Binder Edits Against the DUF3297 Family Protein

The target is a DUF3297 family protein from Limnohabitans, and the binder is a 65-residue minibinder.

Target sequence: MTDTTRPELPDHLSIDPRSPHFVAAIFEHDIGIRFNGKERADVEEYCISEGWIKVPAGKTVDRKGNPLMLKLKGKVEAFYK

Starting binder sequence: GKESEADVEVEELKRYYRLYRILRERAKSGSPILSRIVRRIYRLIVEMIKRNPELLKELIKMEKQ

Predicted starting complex, target first:
Amino acid sequence: MTDTTRPELPDHLSIDPRSPHFVAAIFEHDIGIRFNGKERADVEEYCISEGWIKVPAGKTVDRKGNPLMLKLKGKVEAFYK
Amino acid sequence: GKESEADVEVEELKRYYRLYRILRERAKSGSPILSRIVRRIYRLIVEMIKRNPELLKELIKMEKQ
């Protein structure tokens, strides 16, 4: 695909607006994340070069109301839908 | 000082609320990732208001504009 009007998907991205890895321009588009070849809808942060994603650890939240996170190591791919 | 911190928090609230409105609208198209972001920003705004109730007045002003 040669659509150059969408920004390049970054190596490290977070859906947390307080994170330095949050890039609002990316979220103007619909994106998907695959982990070990399987798309996951619960990815809240990823890093492709380091090979991990962060997903919620069930119902548990911290004091700020953010879910407690699990860091899962594996192959990460990000793509525009 | 404390006035400077209050001003920073108001500006932070304004940024999050504007983003919330934009992304909430885009999430109507059925994007799970956008829906999670919207919920996260909503929770963040609620927590900010819980910690500083005066921020609710600022939020109401923004809704009326």

Every structure and every binding outcome described here is computed; nothing has been measured.

Trial 1. The first parent is the starting design. What happens when L44K swaps a greasy leucine for a charged lysine on helix 2 of the binder?
Prediction: the edit is expected to be a weaker binder, so the parent stays as it is. In the parent, Leu44 rests against the target's Arg18, in a loop. The model gives no dependable placement for Lys44, so its new contacts cannot be read. A likely reason is charge: lysine and Arg18 are both positive and should repel each other.

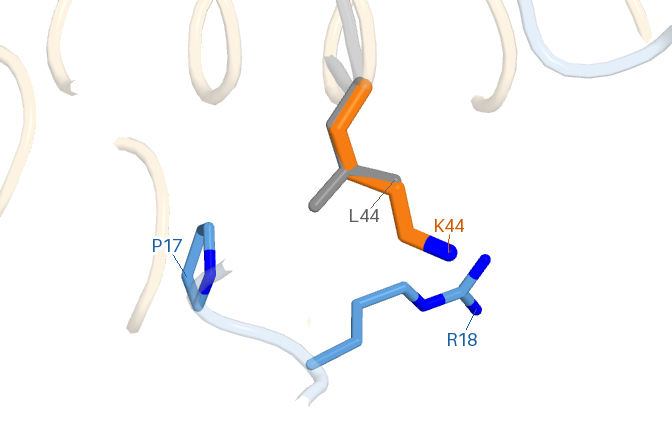
Close-up of L44K laid onto the earlier design's pose, with the old side chain gray, the new one orange, and target residues Pro17 and Arg18 blue. Only one of the repeated predictions is pictured each time, with dashes for its possible hydrogen bonds; the description keeps to bonds found in a majority of the models.

Trial 2. Now take three edits together: E12D and L19A on helix 1, and L34E on helix 2. How does the binder fare with one acid shortened, one leucine trimmed and another made acidic?
Prediction: the trio underperforms the parent in silico by a wide margin, and none of it is kept. Glu12 has no steady contact to lose. Leu19 sits against the target's Phe22, and Leu34 against its Phe27, a helix residue. None of the three replacements is placed with confidence. Losing greasy surface beside two aromatic rings may be the cause, but the trial cannot divide the blame.

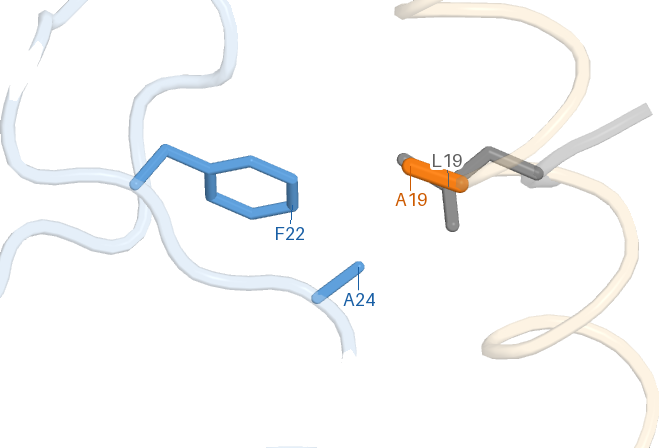
Close-up of L19A, with target residues Phe22 and Ala24.

Trial 3. Does it matter which positive side chain sits at position 40 of helix 2? R40K keeps the charge and changes the shape.
Prediction: this edit is predicted to bind better than the parent, and Lys40 is carried forward. Arg40 touches the target's Ile15, Asp16 and Pro17 and forms salt bridges with Asp16 and Glu44. Lys40 gives up the Asp16 bridge but keeps the one to Glu44, and still lies against Ile15 and Pro17. One plausible reading is that the slimmer lysine suits this spot while preserving the key charge pairing.

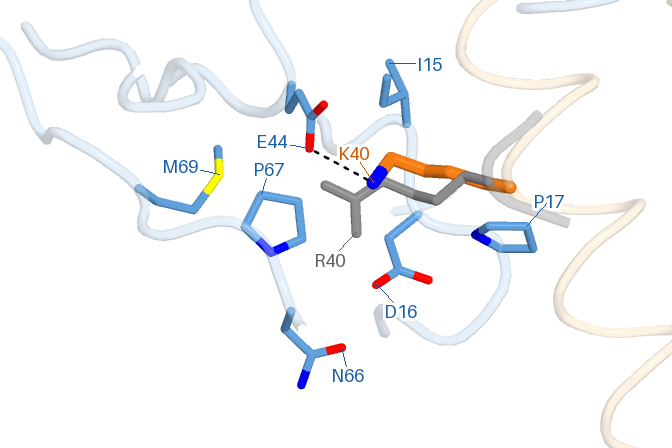
Close-up of R40K, with target residues including Ile15, Asp16, Pro17 and Glu44.

Trial 4. What if three helix 2 positions change at once, with P32M, R36F and I37M?
Prediction: far worse binding than the parent is expected, and all three edits are dropped. Pro32 touches the target's Ala41. Arg36 lies along Ile15 and Asp42, hydrogen-bonds to the backbone of Ala41 and pairs with Glu44 in a salt bridge. Ile37 fills in against Ile15, Phe22 and Phe27. The new side chains have no reliable placement. Phenylalanine cannot replace arginine's charge, which probably hurts, though the other two edits may contribute.

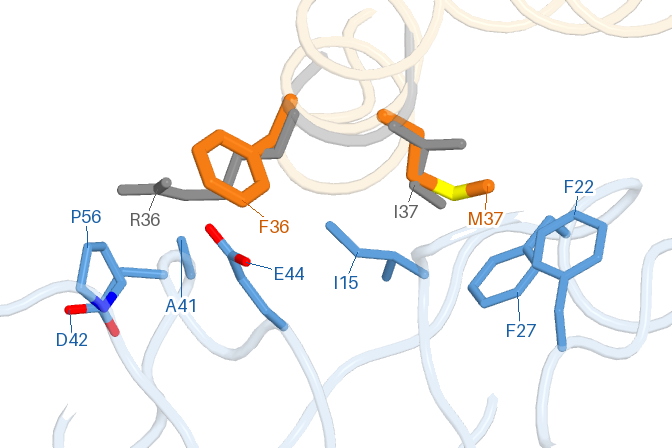
Close-up of R36F and I37M, with target residues including Ile15, Phe27, Asp42 and Glu44.

Trial 5. Position 37 again, now alone: what does I37V do by removing a single carbon from the side chain?
Prediction: the edit outperforms the parent in silico, and Val37 is carried forward. Valine meets the same three target residues as isoleucine did: Ile15, Phe22 and Phe27. The only recorded loss is nearby, where the binder's Lys40 no longer touches Pro17. These contacts do not explain the gain; they show only that the smaller side chain still reaches its neighbors.

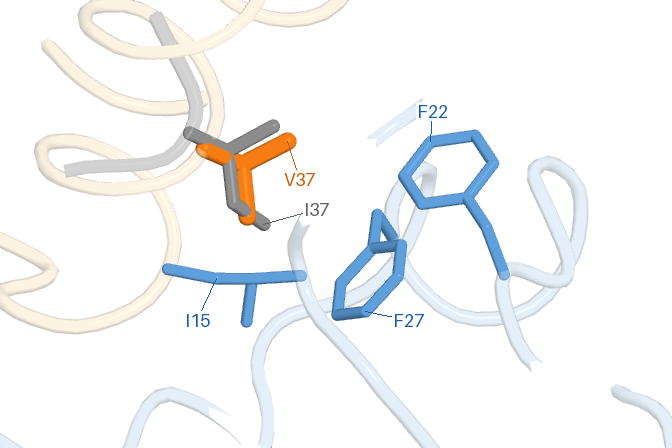
Close-up of I37V, with target residues Ile15, Phe22 and Phe27.

Trial 6. Can position 19 on helix 1 accept a small, partly polar side chain? The edit is L19T, on its own.
Prediction: it is expected to bind about as well as the parent, so the parent keeps Leu19. Leucine touches the target's Phe22 and Ala24, while threonine holds on to Phe22 alone. Threonine's methyl group may be enough to cover part of the ring, which would fit the even result.

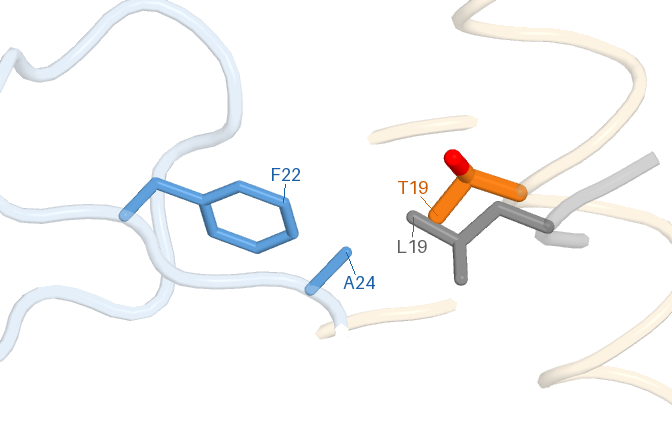
Close-up of L19T, with target residues Phe22 and Ala24.

Trial 7. Three edits arrive together: Y20L on helix 1, with I33F and L44T on helix 2. What does the set do?
Prediction: the combination is predicted to bind better, and all three edits join the parent. Position 20 has no steady target contact before or after. Ile33 touches only the target's Ile31, whereas Phe33 reaches Ile15, Phe27, Ile31 and Ile33. Thr44 stays against Pro17 and Arg18, as leucine did. Elsewhere, Leu34 gains Asp30, while Pro32 loses Ala41 and Val37 loses Phe22. The larger aromatic surface at position 33 is a likely contributor, but the trial does not isolate it.

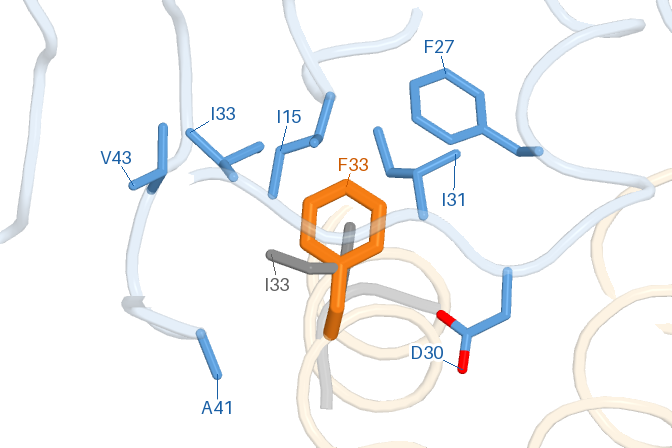
Close-up of I33F, with target residues including Ile15, Phe27, Ile31 and Ile33.

Trial 8. Consider L19V on helix 1 with R36A and V37T on helix 2. How does the binder respond to these three smaller or more polar side chains?
Prediction: the trio is expected to be a much weaker binder, and the parent is unchanged. Leu19 covers Phe22 and Ala24; Val37 covers Ile15 and Phe27. Arg36 touches Ile15, Asp42 and Glu44, bridges to Glu44 and hydrogen-bonds to the backbone of Ala41. No replacement is confidently placed. Alanine cannot supply arginine's charge, a probable part of the loss, but the three effects remain tangled.

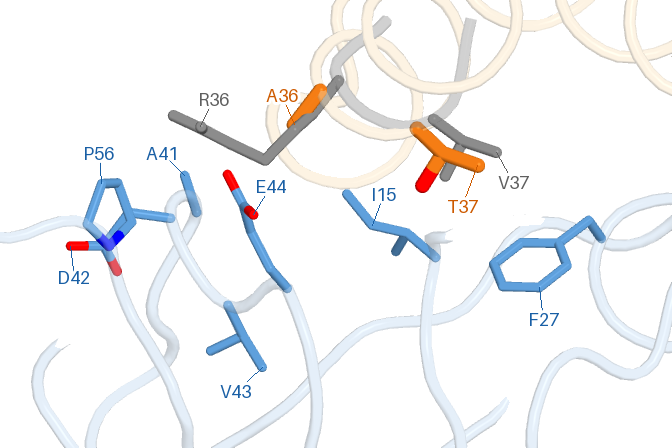
Close-up of R36A and V37T, with target residues including Ile15, Phe27, Asp42 and Glu44.

Trial 9. Threonine and valine are nearly the same size. Does polarity matter at position 44 on helix 2, where T44V tests it?
Prediction: little changes, with binding modelled as about equal to the parent's, and Thr44 stays. Both side chains touch the target's Pro17 and Arg18. The binder's Glu47 also gains a salt bridge with Arg18, yet this brings no clear predicted benefit. The matching contacts suggest that this edge tolerates either small side chain.

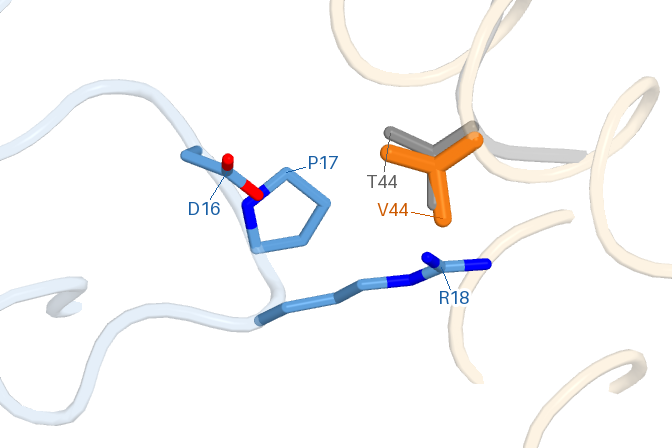
Close-up of T44V, with target residues Asp16, Pro17 and Arg18.

Trial 10. What follows from F33S and R36P, two edits close together on helix 2?
Prediction: the pair underperforms the parent by a large margin in silico and is set aside. Phe33 loses its contacts with Ile15, Phe27, Ile31 and Ile33; Ser33 offers a hydrogen bond to the target's Asp30 instead. Pro36 keeps only a slight touch on Ile15, without arginine's salt bridge to Glu44. Binder residues Ser31 and Leu34 also lose their contacts with Asp30. Removing both an aromatic side chain and a charged one is a reasonable explanation, with neither edit separable.

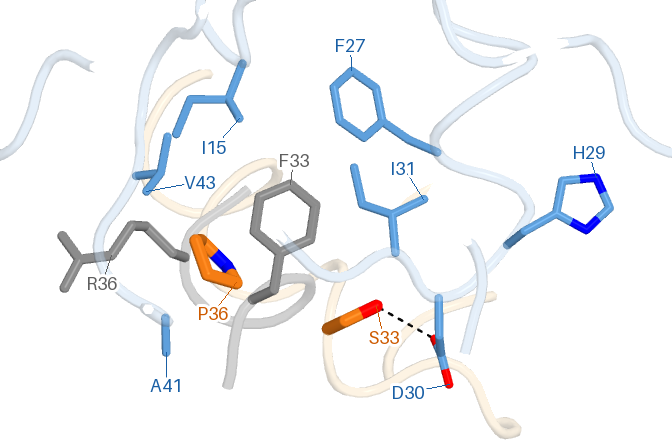
Close-up of F33S and R36P, with target residues including Ile15, Phe27, Asp30 and Ile31.

Trial 11. E11R and L23V change helix 1, and N52E changes a binder loop. What can such a scattered set do?
Prediction: it is predicted to bind better than the parent, and all three edits are carried forward. Positions 11 and 52 have no steady target contact in either version. Val23 still touches Phe27, as leucine did. Nearby, the binder's Ile22 gains contact with Glu28, while Arg36 loses its hydrogen bond to the backbone of Ala41. The contacts do not clearly account for the gain, and no single edit can claim it.

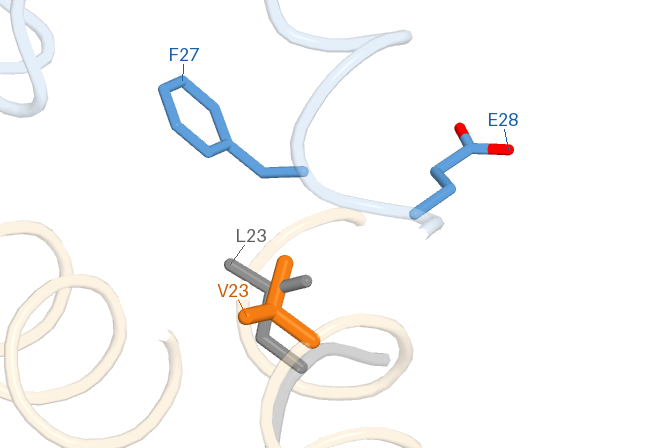
Close-up of L23V, with target residues Phe27 and Glu28.

Trial 12. Next come I22V on helix 1, and F33V and L34E on helix 2. Can the interface take all three?
Prediction: far weaker binding than the parent's is expected, and the parent stands. Val22 keeps its contact with Glu28. Val33 retains only Ile31 of phenylalanine's four partners. Glu34 hydrogen-bonds to the backbone of Ile31 but lies near Asp30, another negative charge. That repulsion, together with the lost aromatic surface, may explain the drop, although the edits are not tested apart.

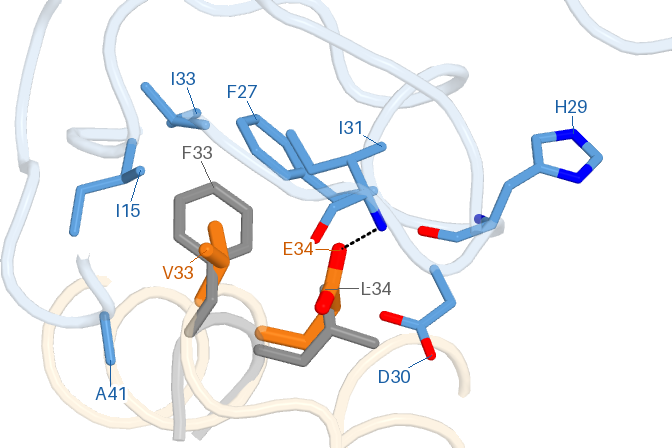
Close-up of F33V and L34E, with target residues including Ile15, Phe27, Asp30 and Ile31.

Trial 13. Position 37 has already moved from isoleucine to valine. What if V37A makes it smaller still?
Prediction: the edit is expected to be a weaker binder, and Val37 remains. Alanine still touches Ile15 and Phe27, but Arg36 beside it no longer lies against Ile15 or Glu44. New contacts appear, including hydrogen bonds from Ser29 to Asp30 and from Ser31 to the backbone of Ile31, without rescuing the prediction. Alanine probably offers too little greasy surface here.

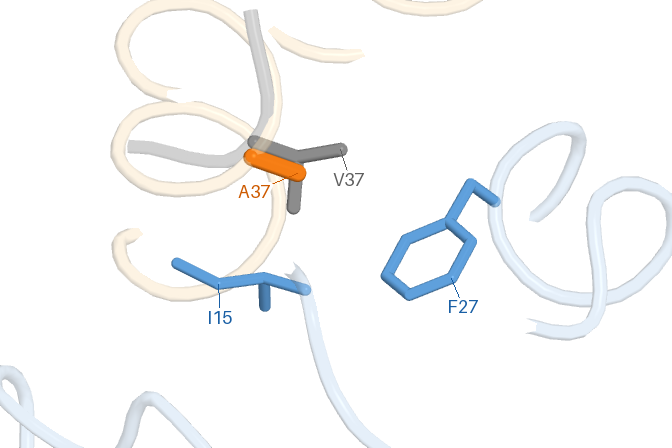
Close-up of V37A, with target residues Ile15 and Phe27.

Trial 14. Leu34 on helix 2 lies beside the target's Asp30. Would L34N, a polar side chain without charge, suit the place?
Prediction: it is predicted to bind far worse, so Leu34 stays. Asn34 makes hydrogen bonds to the backbone of Phe27 and His29 but gives up the contact with Asp30. Farther along, Thr44 loses Pro17. The likely lesson is that the new hydrogen bonds do not repay the loss of a greasy side chain.

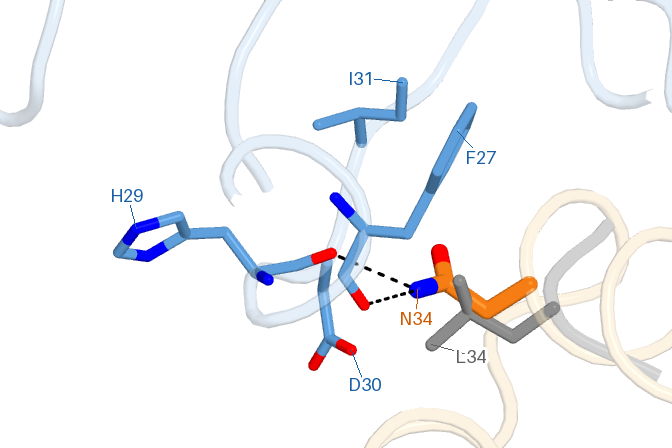
Close-up of L34N, with target residues Phe27, His29, Asp30 and Ile31.

Trial 15. And if position 34 stays greasy but becomes more flexible, as in L34M?
Prediction: the edit underperforms the parent in silico, and leucine is retained. Met34 touches both Phe27 and Asp30, one partner more than leucine has. Phe33 also gains Ala41, and Arg36 regains a hydrogen bond to the backbone of Ala41. The contact picture looks richer, so it does not explain the poorer result.

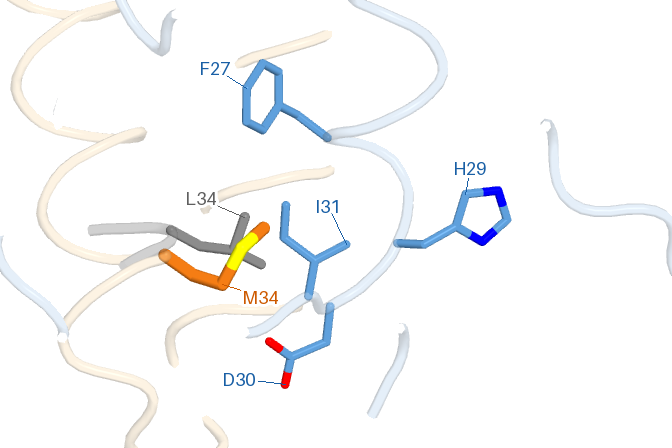
Close-up of L34M, with target residues Phe27, His29, Asp30 and Ile31.

Trial 16. Finally, R15F and L19T fall one helical turn apart on helix 1. What does the pair do?
Prediction: together they outperform the parent in silico, and both are carried forward. Arg15 has no steady target contact, while Phe15 lies against Phe22 and Ala24. Thr19 touches those same two residues, as leucine did. On helix 2, Leu34 gains Phe27 and Lys40 gains Asp16. Because L19T alone made little difference in an earlier parent, the new aromatic side chain is the likelier source of the gain, though R15F is never tried alone.

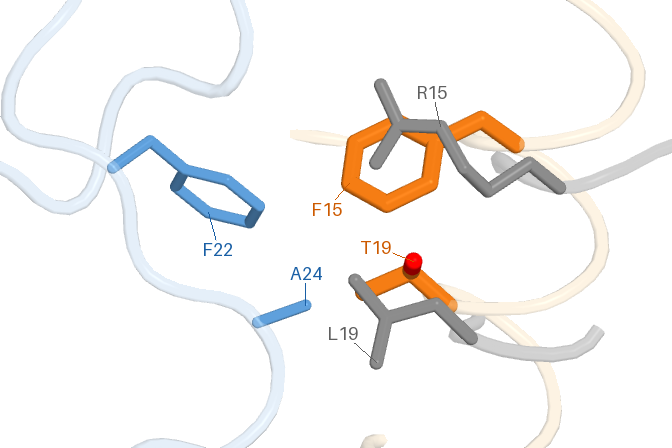
Close-up of R15F and L19T, with target residues Phe22 and Ala24.

The last parent is the overall best design, and it is predicted to bind far better than the starting one. It carries E11R, R15F, L19T, Y20L, L23V, I33F, I37V, R40K, L44T and N52E.

Final binder sequence: GKESEADVEVRELKFYYRTLRIVRERAKSGSPFLSRVVRKIYRTIVEMIKREPELLKELIKMEKQ

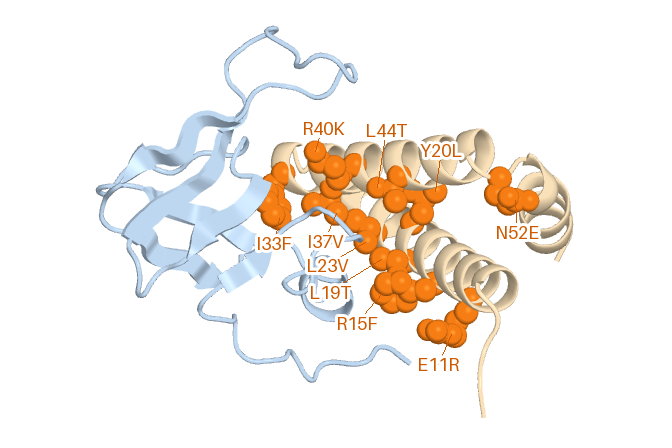
The whole final complex, with the target pale blue, the binder pale orange, and the side chains that differ from the start shown as orange spheres.

What does this target want from a binder? The predictions favor a greasy center on helix 2, facing the target's Ile15, Phe27 and Ile31. Position 34 favors leucine: methionine and asparagine each do worse alone, and glutamate appears only in losing sets. Position 37 favors valine, with isoleucine and alanine both predicted weaker. Position 33 seems to favor phenylalanine, though its edits always come with others.

Around that center, charge matters. Lysine is favored over arginine at position 40, where it pairs with Glu44. Arginine at 36 also pairs with Glu44, and every set that removes it fares far worse, though never in isolation. At 44, beside Arg18, threonine and valine look equivalent, while lysine is best avoided.

On helix 1, position 19 accepts leucine or threonine, and phenylalanine at 15 is a promising partner for Phe22 and Ala24. The predictions advise against placing negative charge near Asp30 or positive charge near Arg18, and against trading greasy contacts at the center for polar ones. A longer list of contacts is no guarantee of a better prediction.